Mutating a nanobody against a bacterial Sel1 repeat family protein

The starting design is a 122-residue nanobody (VHH): QVQLQESGGGLVQAGGSLRLSCAASGTIGIILSMGWYRQAPGKERELVAGITSDGRTLYADSVKGRFTISRDNAKNTVYLQMNSLKPEDTAVYYCAVRVLTPGPTRELIKYWGQGTQVTVSS

Its target is a bacterial Sel1 repeat family protein, possibly a single domain of it: MKKWIVFITTILSLCSTVARADVLEDAVEAYQKGNYAQALELLPLIAEEGNAIAQGLLGQMYLRGEGVSQNYQQALKWCRLAGKQGNVNAQANLGLMYGQGKGVTQDYRQAVRWYRLAAK

Predicted structure:
Amino acid sequence: MKKWIVFITTILSLCSTVARADVLEDAVEAYQKGNYAQALELLPLIAEEGNAIAQGLLGQMYLRGEGVSQNYQQALKWCRLAGKQGNVNAQANLGLMYGQGKGVTQDYRQAVRWYRLAAK
Amino acid sequence: QVQLQESGGGLVQAGGSLRLSCAASGTIGIILSMGWYRQAPGKERELVAGITSDGRTLYADSVKGRFTISRDNAKNTVYLQMNSLKPEDTAVYYCAVRVLTPGPTRELIKYWGQGTQVTVSS
Repeated sequence: MKKWIVFITTILSLCSTVARADVLEDAVEAYQKGNYAQALELLPLIAEEGNAIAQGLLGQMYLRGEGVSQNYQQALKWCRLAGKQGNVNAQANLGLMYGQGKGVTQDYRQAVRWYRLAAK
Repeated sequence: QVQLQESGGGLVQAGGSLRLSCAASGTIGIILSMGWYRQAPGKERELVAGITSDGRTLYADSVKGRFTISRDNAKNTVYLQMNSLKPEDTAVYYCAVRVLTPGPTRELIKYWGQGTQVTVSS
């Protein structure tokens, strides 16, 4: 009975190894706990595949200098990708960046546009 | 600076297998993730597979179940086992690594290999 349970668990673990949702949850948990090096192992890979949550978190890490030195061009890149997919935190961060001229020329119209999207 | 040495590409018939390898050297800092990307003619470069320092893996949907990424941390080497190859897998395959630089400025830098051609004939 225990051998059968291990076999079933192993099969489920192999399926879970390719599941992006499980890997994303690990990255989010690492970020929330302040384990930024661990988050940086996963977030860029997930973000490159188009996941808006990972893109938004990676952008926020660059905006705030969490685990990496602050880099407004990288923050803008990732926040734009996430914000275009409806990620609310990325849209709010874009509003902040345009409103304060962080990585872009200050542009109040763009800032309002992004903040209005985040408020939806 | 990081240098990447790729090997293992070539010509293979559909249904065949190839194994790519990529060794990283000259590292300053911590190698976080390693991965394989590919670029077919007229297409953008796309992630094929990635692997973290502790062995967690990520695969493009198009290669799941056929390709396996693995890593030898002692040799700073990443491998891609490609089984059940299809003509659609024909591309230049690039190794990439992500390094977090040491010192007061912590940068996440991605280094690219020169690429290796994989051609799958029907």

Every structure and mutational effect here is computed rather than measured. Numbering is sequential along each chain and follows no antibody scheme.

The nanobody sits on a mostly helical surface rich in acidic residues and leucines. In CDR2, Ser53 hydrogen-bonds to target Glu41, Arg56 forms a salt bridge with target Asp26, and Leu58 rests on target Leu45, Ile46 and Glu49. Framework Tyr37 joins Arg98 and Lys110 of CDR3 around target Glu48. Each variant is made from the working design, the best so far, and compared with it.

1. Once I51L+S53F is introduced, the binder is predicted to hold the target far more loosely. Binder Ile51 only grazes target Leu45, whereas Ser53 hydrogen-bonds to target Glu41. The variant has no reliable pose. Replacing a small hydroxyl with a ring may be responsible, but the two mutations are not separated.

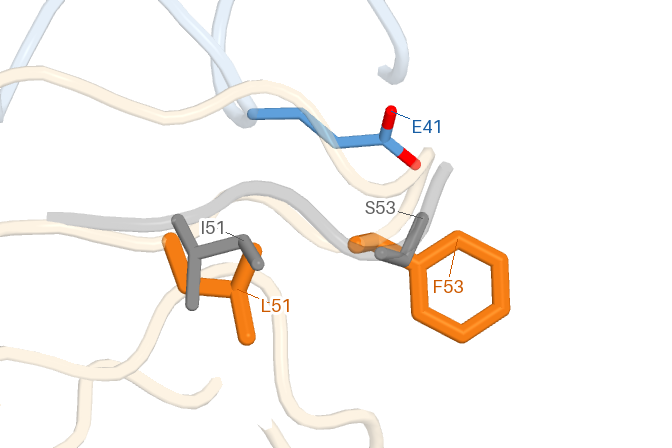
S53F and I51L near target Glu41, with old side chains gray, new ones orange and target residues blue. In every panel, a dashed line is a polar contact in that particular model; the discussion ignores those that don't recur across predictions.

2. The T52H+L100Y variant is expected to bind far less tightly than the working design. Binder Thr52 lies against target Glu41 and Leu42, while Leu100 skims target Gly67 and Val68. Either larger replacement might crowd the interface, though no dependable pose emerges to show it.

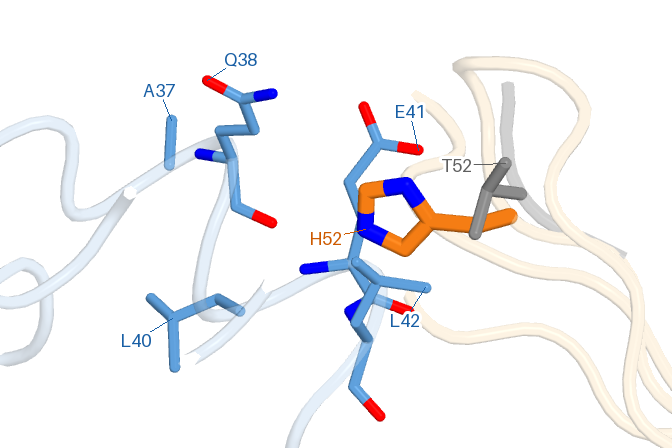
T52H laid onto the earlier pose, beside target Gln38, Glu41 and Leu42.

3. For R56Y, the computed verdict is detrimental. Tyrosine touches target Val23 and Leu42 and hydrogen-bonds to Asp26, but cannot keep the salt bridge. Binder Ser53 also loses its backbone hydrogen bond to target Glu41. Added packing seems a poor exchange for the charge.

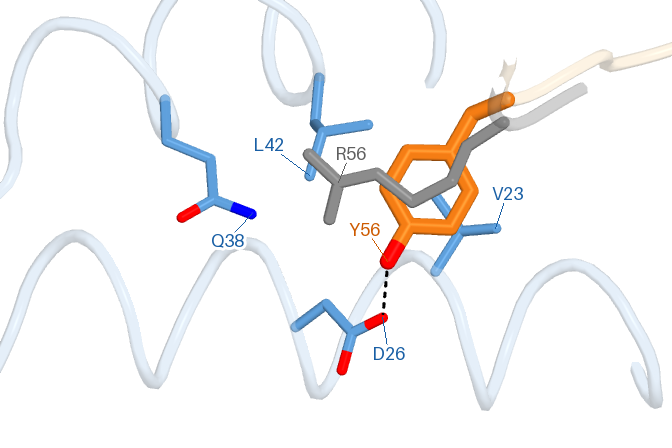
R56Y with target Val23, Asp26 and Leu42.

4. Think of R56S+L58I as a predicted downgrade to binding. Serine gives up the salt bridge to target Asp26, while isoleucine keeps target Leu45 and Ile46 and trades Glu49 for Val23. Either change could carry the cost.

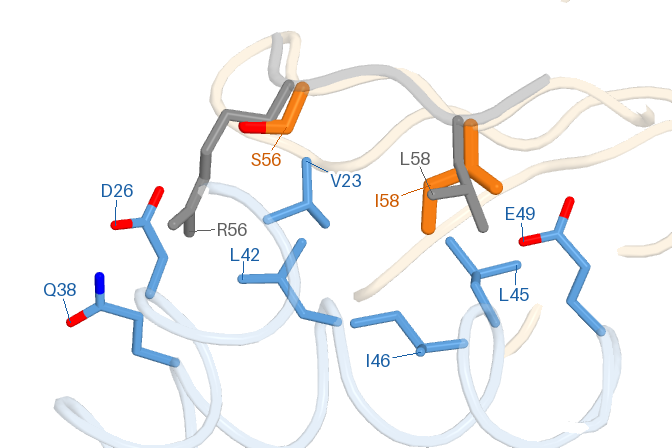
R56S and L58I with target Val23, Asp26, Leu45 and Ile46.

5. In this model, R56S alone appears to leave the binder worse at binding. The short serine makes no lasting target contact. Two very different neutral residues now fall short here, suggesting that arginine's charge matters.

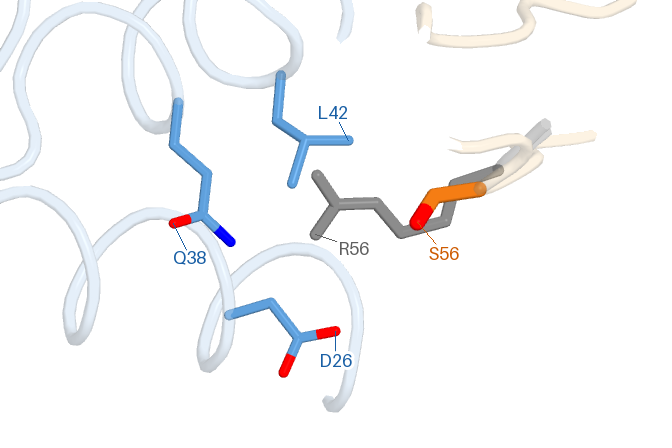
R56S with target Asp26, Gln38 and Leu42.

6. The prediction is that T52S strengthens binding. Serine lacks threonine's methyl group but still meets target Glu41 and Leu42. Nearby, binder Ser33 gains a hydrogen bond to the backbone of target Glu41, and binder Asp54 no longer sits close to that like charge. The benefit may therefore be indirect. T52S enters the working design.

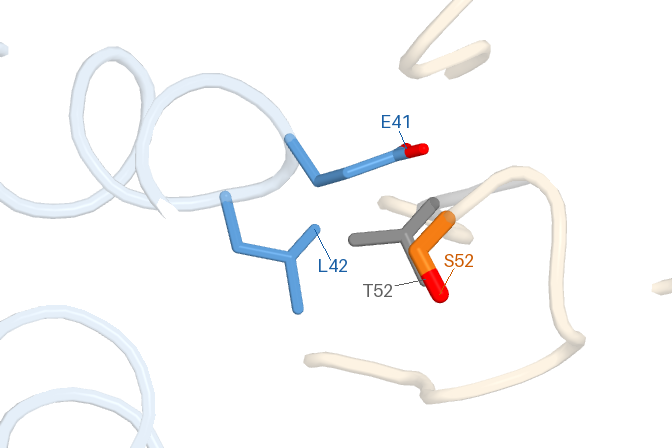
T52S with target Glu41 and Leu42.

7. Once D54Y+T105P is introduced, the modelled binder holds the target more tightly. Binder Asp54 has no stable partner, whereas Tyr54 lies against target Gln38 and Glu41, and binder Arg56 gains packing on target Val23 and Leu42. Position 105 only brushes target Ser69 either way, though proline could stiffen CDR3. The credit cannot be divided, and both mutations are carried forward.

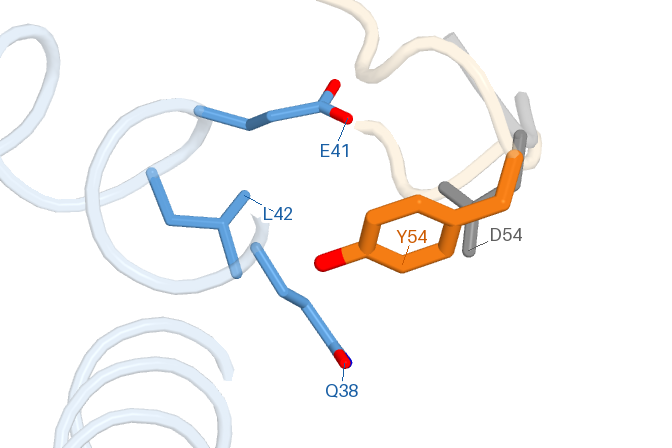
D54Y with target Gln38, Glu41 and Leu42.

8. The Y54F+R56Y variant should, by prediction, bind far less tightly than the working design. Phenylalanine keeps the ring's contacts and adds target Leu42, but binder Tyr56 replaces salt bridges to target Asp22 and Asp26 with a hydrogen bond to Asp26. Variant 3 makes the lost charge a likely contributor, without clearing Y54F.

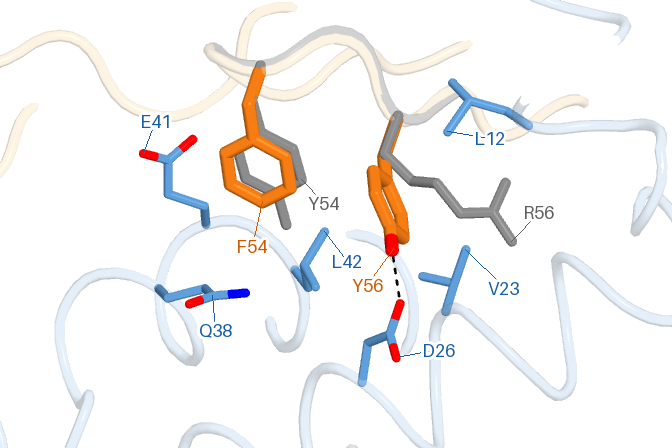
Y54F and R56Y near target Asp26, Gln38 and Glu41, with the old binder laid onto the new pose.

9. For L32I+R106I, the computed verdict is unfavorable. Binder Ile32 keeps target Leu40 and Glu41. Binder Ile106 loses target Gly67 but retains Val68 and the backbone hydrogen bonds with Ser69, while binder Leu108 leaves target Leu40. These modest shifts do not clearly explain the result.

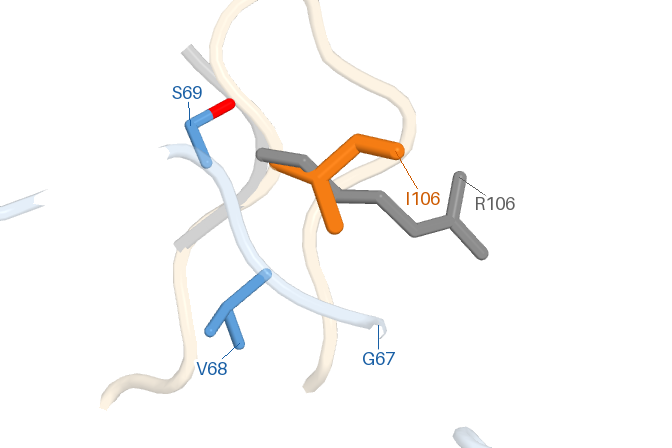
R106I with target Gly67, Val68 and Ser69.

10. Think of S53H as a step down in predicted binding. Serine's hydrogen bonds to target Glu41 disappear, histidine hardly touches that residue, and binder Tyr54 loses target Gln38. The ring is probably too bulky to bond where serine does.

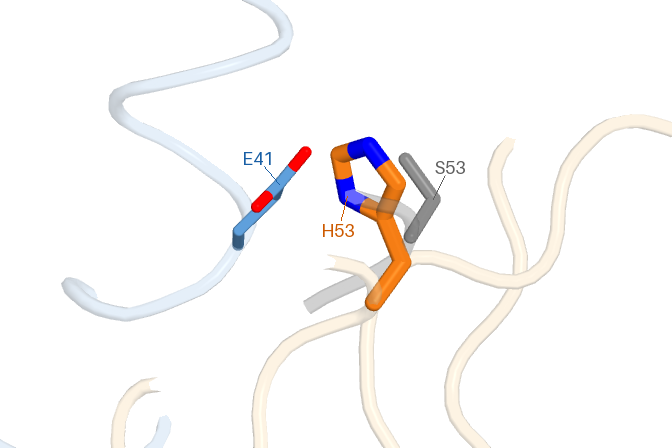
S53H with target Glu41.

11. In this model, S52T appears to leave the binder no better or worse at binding. Serine at this stage contacts only target Glu41, and threonine adds Leu42. Serine's advantage in variant 6 thus seems to depend on its surroundings. The working design keeps Ser52.

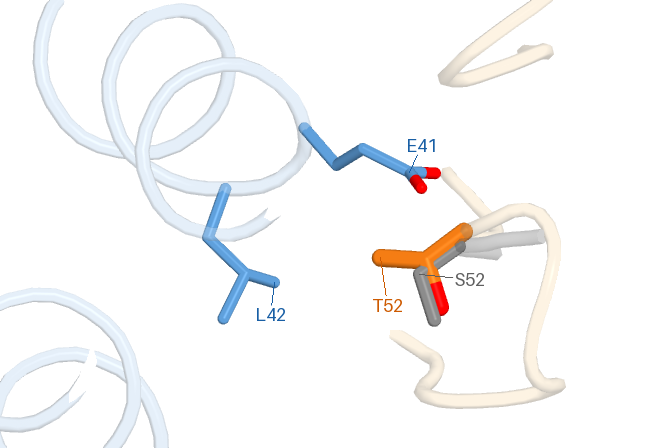
S52T with target Glu41 and Leu42.

12. The expectation is that L58R greatly weakens binding. Leucine rests against target Arg20 and Leu45, and the variant cannot be placed with confidence. A positive charge plausibly fits badly between another arginine and a hydrophobic side chain.

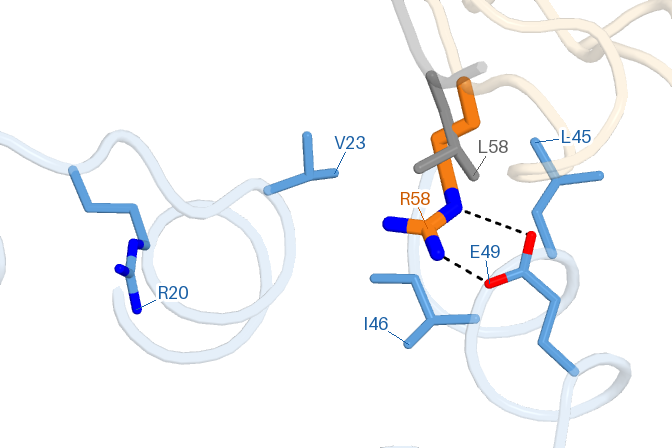
L58R with target Arg20, Val23, Leu45 and Ile46.

13. Once S52T+R98Y is introduced, the binder is predicted to grip more tightly. Binder Tyr98 replaces the salt bridge to target Glu48 with a hydrogen bond, keeps target Pro44 and adds Leu45. Binder Thr52 again picks up target Leu42, and binder Leu108 moves from target Leu40 to Pro44. Since S52T alone is neutral, the gain probably comes from tyrosine, which suits both the acid and its nonpolar neighbors. Both mutations join the working design.

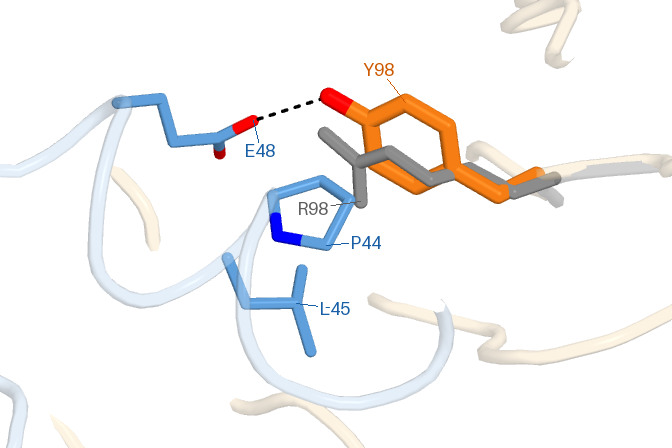
R98Y with target Pro44, Leu45 and Glu48.

14. The S33Y+L108M variant is expected to bind much less tightly than the working design. Binder Tyr33 still contacts target Glu41 and Leu45, but methionine meets target Leu40 instead of Pro44, and binder Tyr37 loses its hydrogen bond to target Glu48. Bulk at position 33 may displace its neighbors, although neither mutation is tested alone.

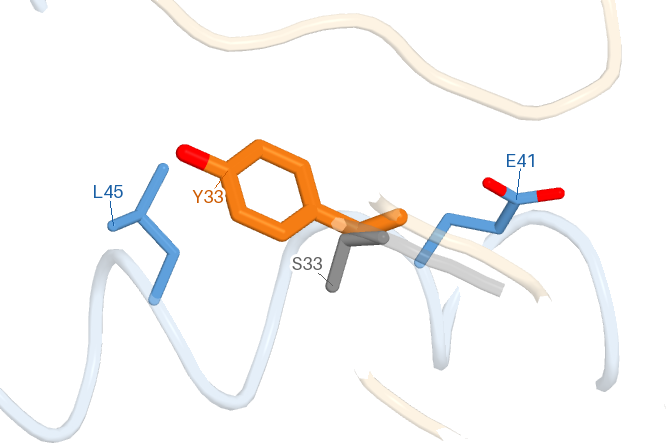
S33Y with target Glu41 and Leu45.

15. For L58G+Y98F, the computed verdict is strongly detrimental. Phenylalanine stays on target Pro44 and Leu45 but lacks the hydroxyl that bonds to Glu48. Glycine removes leucine's now faint contacts with target Val23 and Leu45, only grazes Val18, and may loosen the binder's backbone. Either loss could matter.

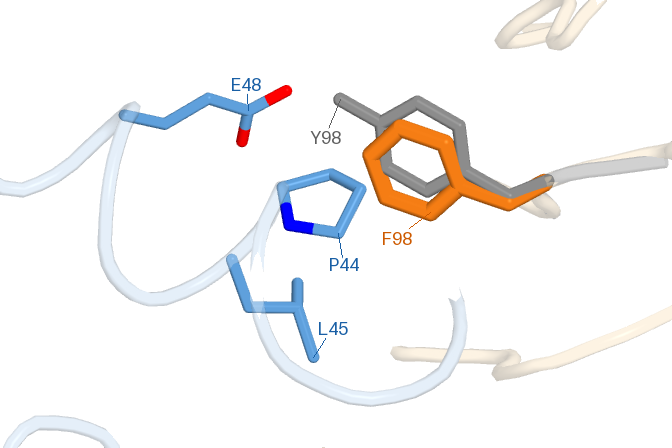
Y98F with target Pro44, Leu45 and Glu48.

16. Think of S53I as a large downgrade to modelled binding. Isoleucine touches target Glu41 without serine's hydrogen bonds. Binder Ser33 also lets go of that glutamate, and binder Tyr54 loses target Gln38. As with histidine, a larger residue seems to disturb the whole cluster.

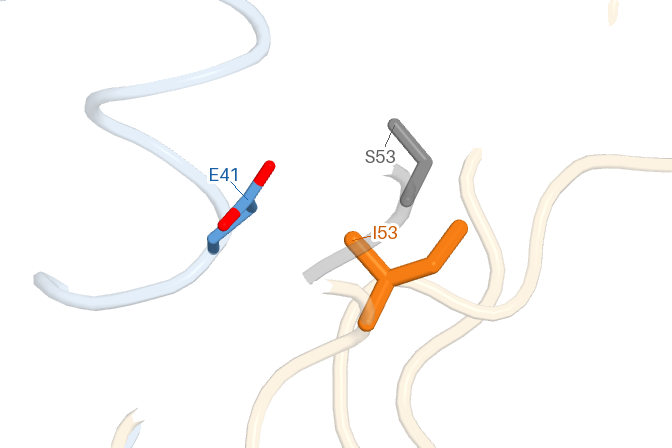
S53I with target Glu41.

17. The prediction is that T52S+Y54S weakens binding. Binder Ser52 keeps threonine's contacts, while Ser54 exchanges ring packing on target Gln38 and Glu41 for a hydrogen bond to Glu41. Binder Leu32, Ser33 and Ser53 each lose some contact with that glutamate. Given variant 11, the missing ring is the likelier cause, though it is not isolated.

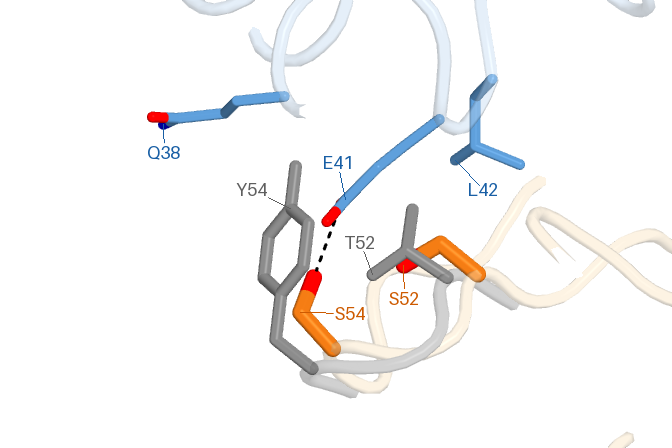
T52S and Y54S with target Gln38, Glu41 and Leu42.

The best design overall is variant 13: QVQLQESGGGLVQAGGSLRLSCAASGTIGIILSMGWYRQAPGKERELVAGITSYGRTLYADSVKGRFTISRDNAKNTVYLQMNSLKPEDTAVYYCAVYVLTPGPPRELIKYWGQGTQVTVSS

It carries D54Y+R98Y+T105P, with position 52 back at threonine. Its interface is modelled with confidence, and it is predicted to bind far better than the starting design.

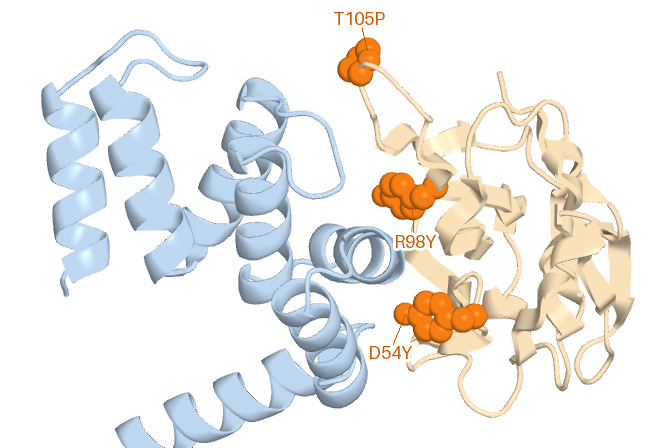
The final complex, with the target pale blue, the binder pale orange and side chains that differ from the start as orange spheres.

The predictions favor a binder that satisfies three acidic sites while covering the nonpolar surface beside them. At target Asp22 and Asp26, they favor the positive charge of binder Arg56. At target Glu41, they favor a small hydrogen-bonding serine at binder position 53, serine or threonine at 52, and probably Ser33 and a tyrosine at 54. At target Glu48, binder Tyr37 and Lys110 work alongside Tyr98, whose ring also covers target Pro44 and Leu45. Binder Arg106 holds target Ser69 through backbone hydrogen bonds, while the separate value of binder Pro105 is unknown.

On the binder, the predictions argue against neutral residues at 56, bulky ones at 53 and arginine in place of Leu58. Less certainly, because the evidence comes from paired mutations, they also discourage large residues at 33 or 52, glycine at 58, and removing the ring at 54 or the hydroxyl at 98.